The target is a bacterial nucleotidyltransferase domain-containing protein.

Target sequence: MPEIVEKIKTDLKKSLDKIYADKLKRLILFGSYARGDARSDSDMDFLVVLDIKDSELNVYDEISRMNDDVYDLVLEHEVTISVVPISEEKYQYSIMPFIVNARNEGIAA

Starting nanobody, numbered sequentially along the chain: QVQLQESGGGLVQAGGSLRLSCAVSGIIIFDFQIYWYRQAPGKQRELVAIISPDGKVRYADSAKGRFTISRDNTKNTVYLQMDNLKPEDTAVYYCNAKFLILSYWGQGTQVTVSS

Predicted structure:
């Protein structure tokens, strides 16, 4: 795992722990960076698994809550970062391909 | 088919201005975060500006006070107004639209600033 990827994982985890505390269940790196086939124009993709009932989780609100910290990391490291908030229920049981891939090949932060 | 088409680049003298456009088709940008990046030959791609779906903006230090990012959701288009251009602004400029796992890039537009 490249040193910059580990730094971003650590820093993002710290930021999200401050925002969510006990509600942050998992932070999972997935996609090309987790597989090891990332290119210079690839996004770092993170699944943000939250202890929020799926029926109460508003994706737009959660992205808005994280955006300042994500943008700070993007500006600092010159790496594009995507965050995908989901419920624990969706992480555990969804058959959506990207979630299945994150469960199977994702790297916990 | 999603396409991001940058335009508005060209050759300009130092101190001049250009307005870049990123016209988007195949998706509606309403919920998308939009980024402008640039890349000069032999250098890493660098972030220039960010605009959120709700209109909040962020700029790299190199762009602050000179560049303005804006969005027009009714035209499905994002803009980068670049004022007081310097030779070091010479690069290919790319727009990028992100939402969740979705990430789309344009092909880029060349900006060349002569001294």

All structures and outcomes described here are model predictions, not experimental measurements.

Mutating Q to E at position 33, in the binder's CDR1, was predicted to improve binding. Both side chains hydrogen-bonded to the target's Y71 and packed against it, but a carboxylate may accept the tyrosine's hydrogen bond more strongly. The binder's K56 also gained hydrogen bonds to target N67 and the S64 backbone. This variant became the parent sequence.

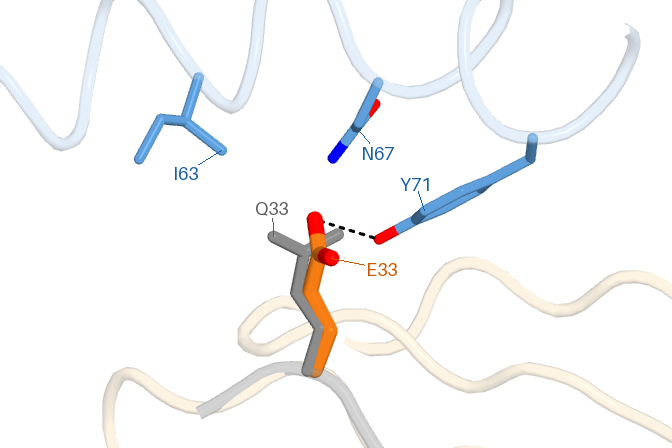
Q to E at position 33 near target I63, N67 and Y71, with the old side chain gray, the new one orange and target residues blue. Here and below, any dashes link polar atoms that lie close in one sampled model; the text counts only contacts that most of the models share.

Changing D to E at position 54, in CDR2, was predicted to be beneficial. Aspartate had only grazed the target's S64, whereas glutamate hydrogen-bonded to S64 and N67. The extra methylene probably brought the same charged group within reach of these polar helix residues. The mutation was carried forward.

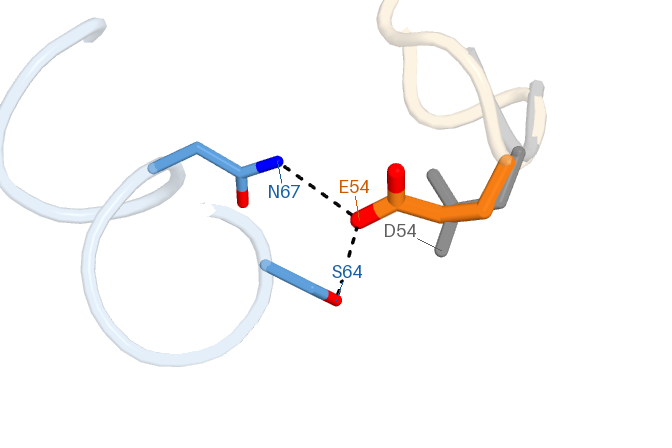
D to E at position 54, with target S64 and N67.

With S to A at position 52, also in CDR2, the nanobody was less likely to bind, by the model. Alanine still rested against the target's Y71, but the binder's K56 lost its hydrogen bond to the target's S64 backbone. The serine hydroxyl may have helped shape the loop. Serine stayed.

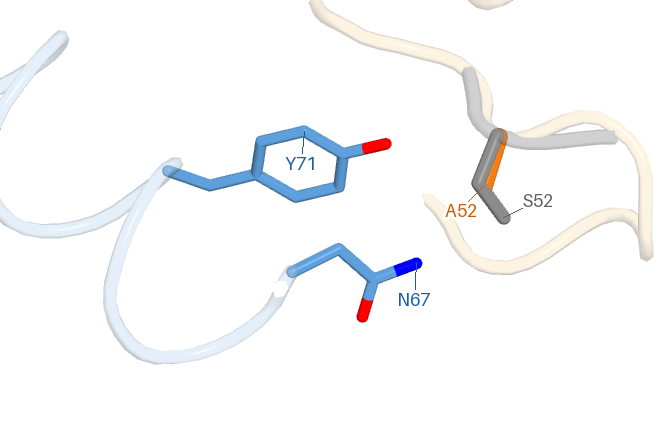
S to A at position 52, beside target N67 and Y71.

In CDR3, F to L at position 99 was predicted to be neutral. Phenylalanine had packed against target Y60 and I63, and leucine kept only Y60. A smaller hydrophobic group seemed sufficient, but the parent sequence was retained.

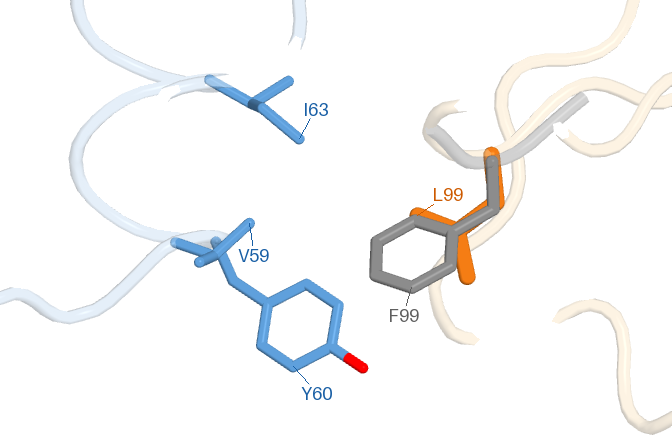
F to L at position 99, with target V59, Y60 and I63.

Mutating I to V at position 101, in CDR3, left predicted binding about the same. Both residues lay against the target's F30 and F98, so this aromatic patch apparently did not need isoleucine's extra carbon. The mutation was not adopted.

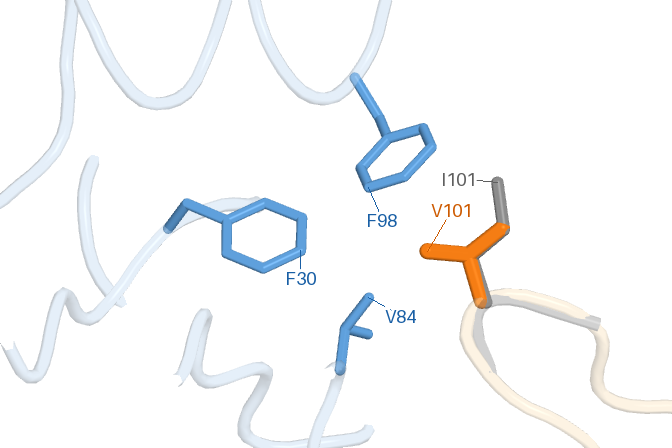
I to V at position 101, among target F30, V84 and F98.

The mutation L to V at position 100, in CDR3, was predicted to impair binding. Leucine had reached target V59, I63 and V84, while valine reached only V84. Its binder neighbors lost contacts too, F99 with target I63 and I101 with target F30. A short, beta-branched residue probably filled this site poorly and disturbed the loop, and leucine was kept.

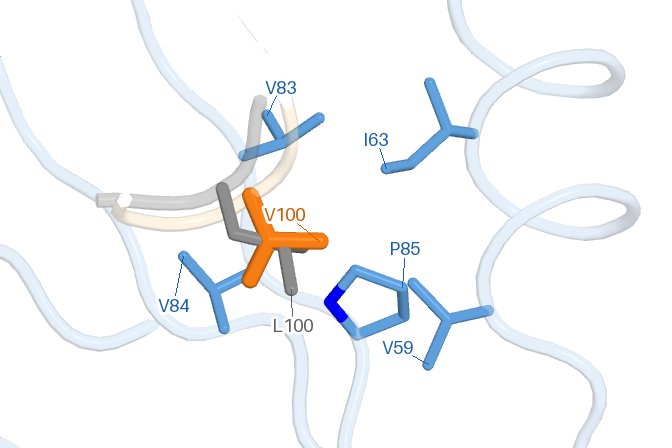
L to V at position 100, with target V59, I63, V83, V84 and P85.

Changing E to H at position 54 was predicted to be deleterious. Histidine formed no stable contact in place of glutamate's hydrogen bonds to target S64 and N67, and binder K56 lost its bond to the S64 backbone. Elsewhere, binder L47 gained packing with target V74 and binder S103 a hydrogen bond to target D43, while binder E46 approached the like-charged target E78. Glutamate, whose reach and flexibility seemed to suit the site, remained.

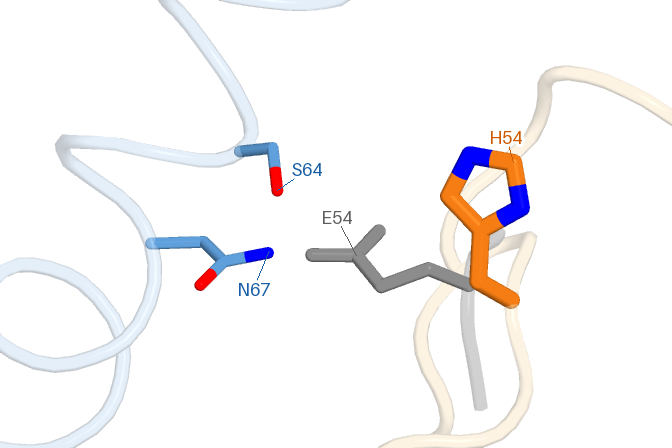
E to H at position 54, near target S64 and N67.

The variant with I to E at position 50, in CDR2, was much less likely to bind, by the model. Isoleucine had packed against the target's Y71, and with glutamate the nanobody could not be placed reliably. Burying a charge by that ring and the nearby target V74 and L75 would plausibly be costly. The variant was discarded.

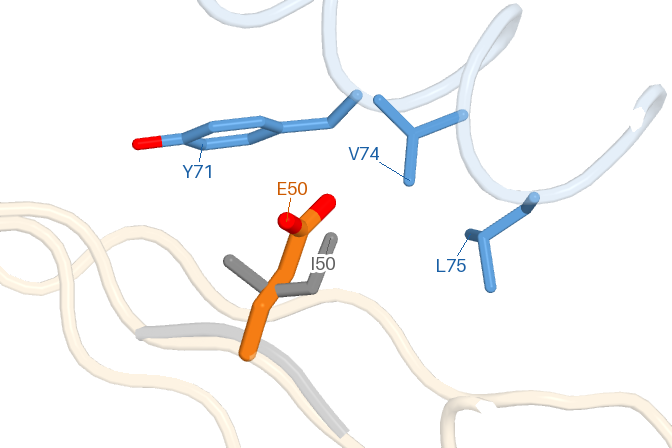
I to E at position 50, laid onto the earlier design's pose, with target Y71, V74 and L75.

Mutating R to Y at position 58, in CDR2, was predicted to impair binding severely. Arginine had formed salt bridges with target D68 and D72 while packing against D68, Y71 and L75. The variant had no dependable docked structure, perhaps because tyrosine could not pair with the two negative charges. Arginine was retained.

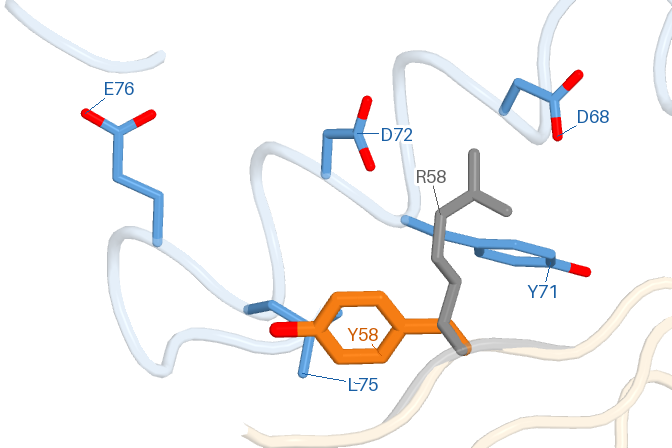
R to Y at position 58, overlaid on the earlier design's pose, with target D68, Y71, D72 and L75.

With D to N at position 31, in CDR1, the nanobody was more likely to bind, by the model. Both residues packed against the target's Y60, so the contacts did not explain the difference. Removing a negative charge may have helped against this acidic target. The mutation joined the parent sequence.

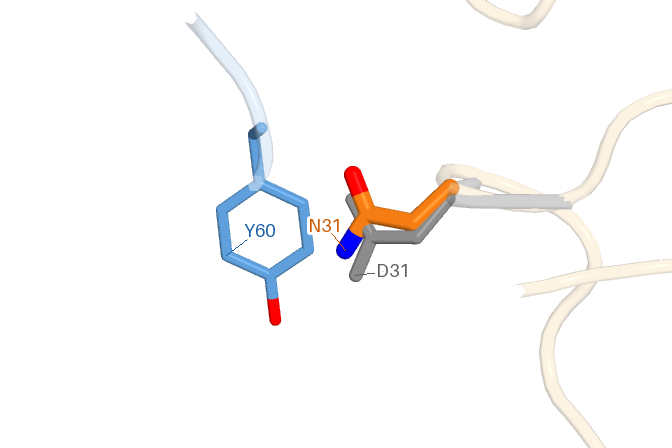
D to N at position 31, beside target Y60.

Changing S to W at position 52 was predicted to be strongly deleterious. Tryptophan kept serine's contact with target Y71 and added N67, and the binder's L47 and Y59 backbone also met Y71. However, binder E33 lost both its hydrogen bond and its packing with Y71, and binder Y37 went from hydrogen-bonding to target T80 to simply touching it. The bulky ring probably displaced better interactions than it created, and serine was kept.

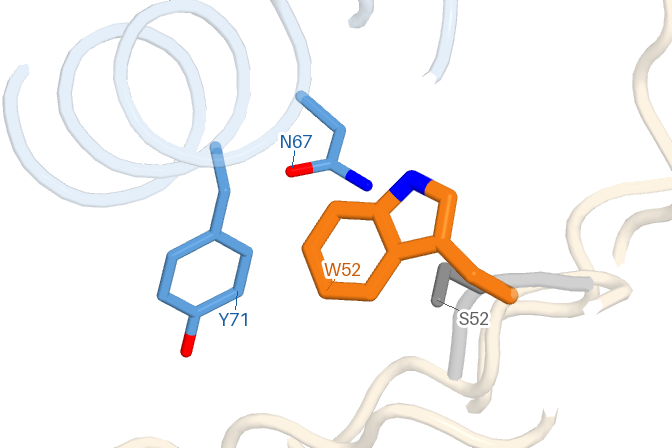
S to W at position 52, with target N67 and Y71.

A variant carrying R to I at position 58 was far less likely to bind, by the model. No trustworthy arrangement of the complex emerged. Isoleucine might pack near target Y71 and L75, but could not replace arginine's salt bridges to D68 and D72. The parent sequence stood.

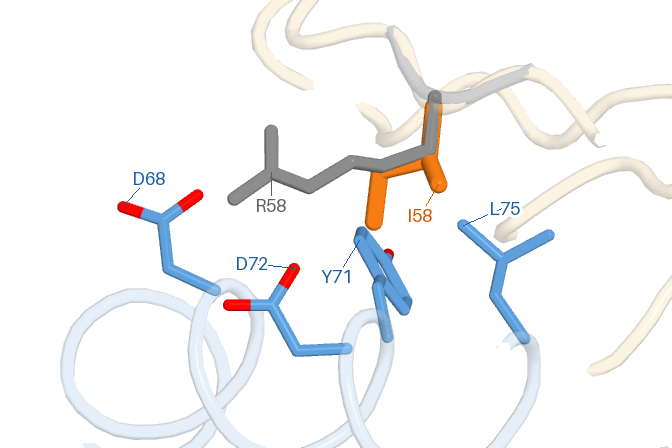
R to I at position 58, placed on the earlier design's pose, with target D68, Y71, D72 and L75.

The mutation L to Q at position 100 was predicted to be neutral. Glutamine packed against target V59 and V84 as leucine did in the parent sequence, and binder F99 gained a contact with V59. Together with the valine variant, this suggested that reach mattered more here than strict hydrophobicity. Leucine stayed.

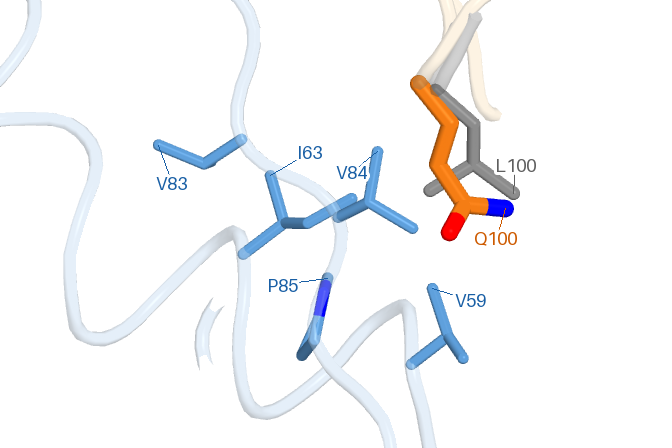
L to Q at position 100, among target V59, I63, V83, V84 and P85.

In CDR3, S to N at position 103 made little difference to predicted binding. Serine had only brushed the target's D43, and asparagine hydrogen-bonded to it. Two other hydrogen bonds disappeared, from the binder's L47 backbone to target E78 and from binder K98 to target S82, possibly cancelling the gain. The mutation was not kept.

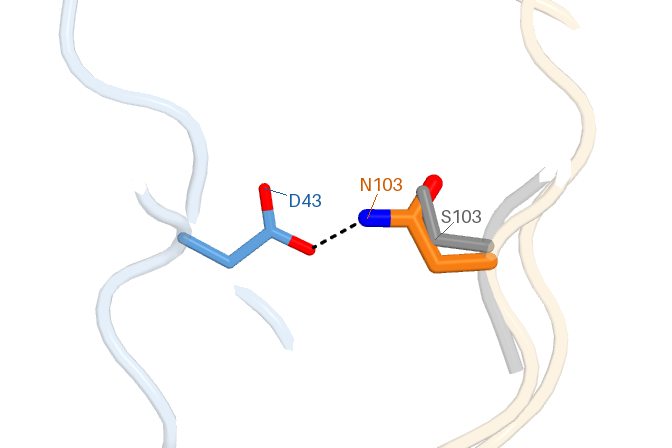
S to N at position 103, with target D43.

Mutating S to R at position 103 was predicted to be neutral. Arginine reached further than serine, packing against target D43 and T80 and forming a salt bridge with D43. The binder's K98 lost its own bridge to D43, so one positive charge seemed merely to replace another. The parent sequence was unchanged.

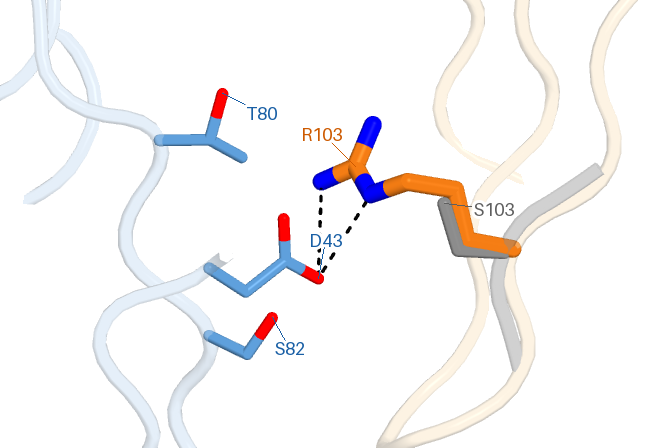
S to R at position 103, near target D43, T80 and S82.

With Y to W at position 35, in CDR1, the nanobody was about as likely to bind, by the model. Tyrosine had made only glancing contact with target Y71, V74 and I81, while tryptophan packed against V74 and T80. This may have been offset as binder K98 lost its contacts with target T80 and S82, and binder L47 its backbone bond to target E78. Tyrosine remained.

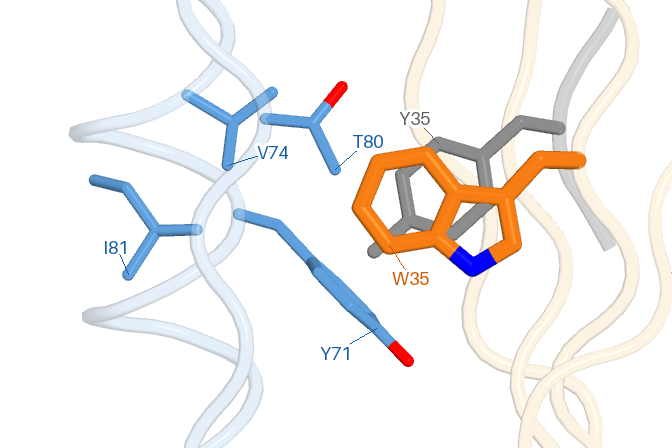
Y to W at position 35, with target Y71, V74, T80 and I81.

Changing R to V at position 58 was predicted to impair binding greatly. Valine lacked the charge and length with which arginine had engaged target D68, D72, Y71 and L75, and the model found no convincing way to dock the variant. It was set aside.

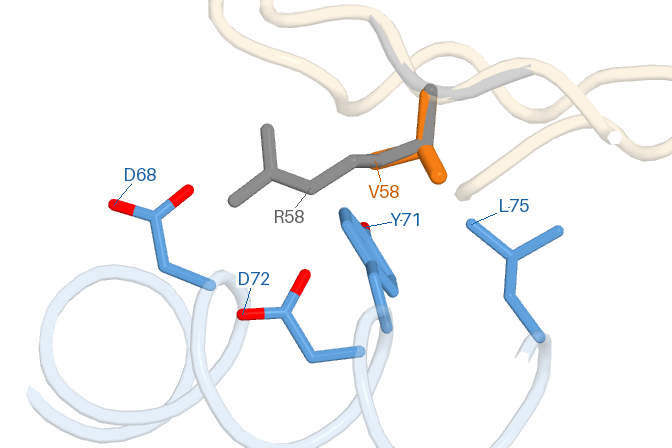
R to V at position 58, superimposed on the earlier design's pose, with target D68, Y71, D72 and L75.

The best design combined Q to E at position 33, D to E at position 54 and D to N at position 31. By the model, it was far more likely to bind than the starting nanobody, and its interface was predicted with confidence.

Final sequence: QVQLQESGGGLVQAGGSLRLSCAVSGIIIFNFEIYWYRQAPGKQRELVAIISPEGKVRYADSAKGRFTISRDNTKNTVYLQMDNLKPEDTAVYYCNAKFLILSYWGQGTQVTVSS

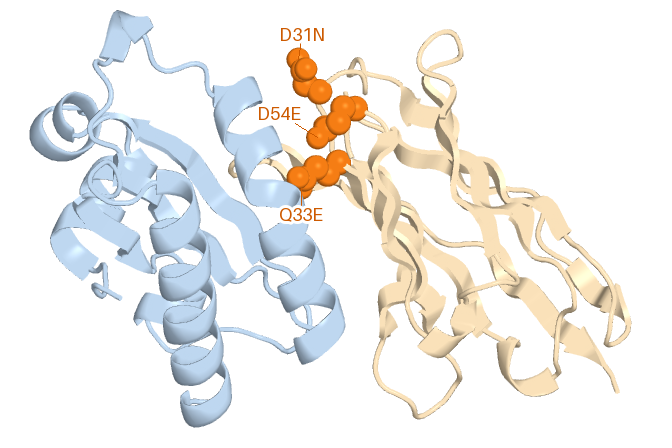
The whole final complex, with the target pale blue, the binder pale orange and side chains that differ from the start as orange spheres.

Against this target, the predictions favor a binder built around the helix bearing S64, N67, D68, Y71 and D72. They call for arginine at binder position 58 to bridge the two aspartates, with K56 also pairing with D68. Around the target's Y71, they favor a hydrophobic residue at binder position 50, a small polar serine at 52 and glutamate at 33. Glutamate at binder position 54 reaches target S64 and N67, and neutral asparagine at 31 is preferred beside target Y60.

CDR3 appears more tolerant. Hydrophobic residues at binder positions 99 and 101 cover target Y60, F30 and F98, while 100 needs the reach of leucine or glutamine to span target V59 and V84. Binder K98 already pairs with target D43, and a further partner at 103 brought no predicted gain. The predictions argue most strongly against an uncharged residue at binder position 58, a negative charge at 50 and bulk at 52, and give little reason to add contacts that displace existing ones.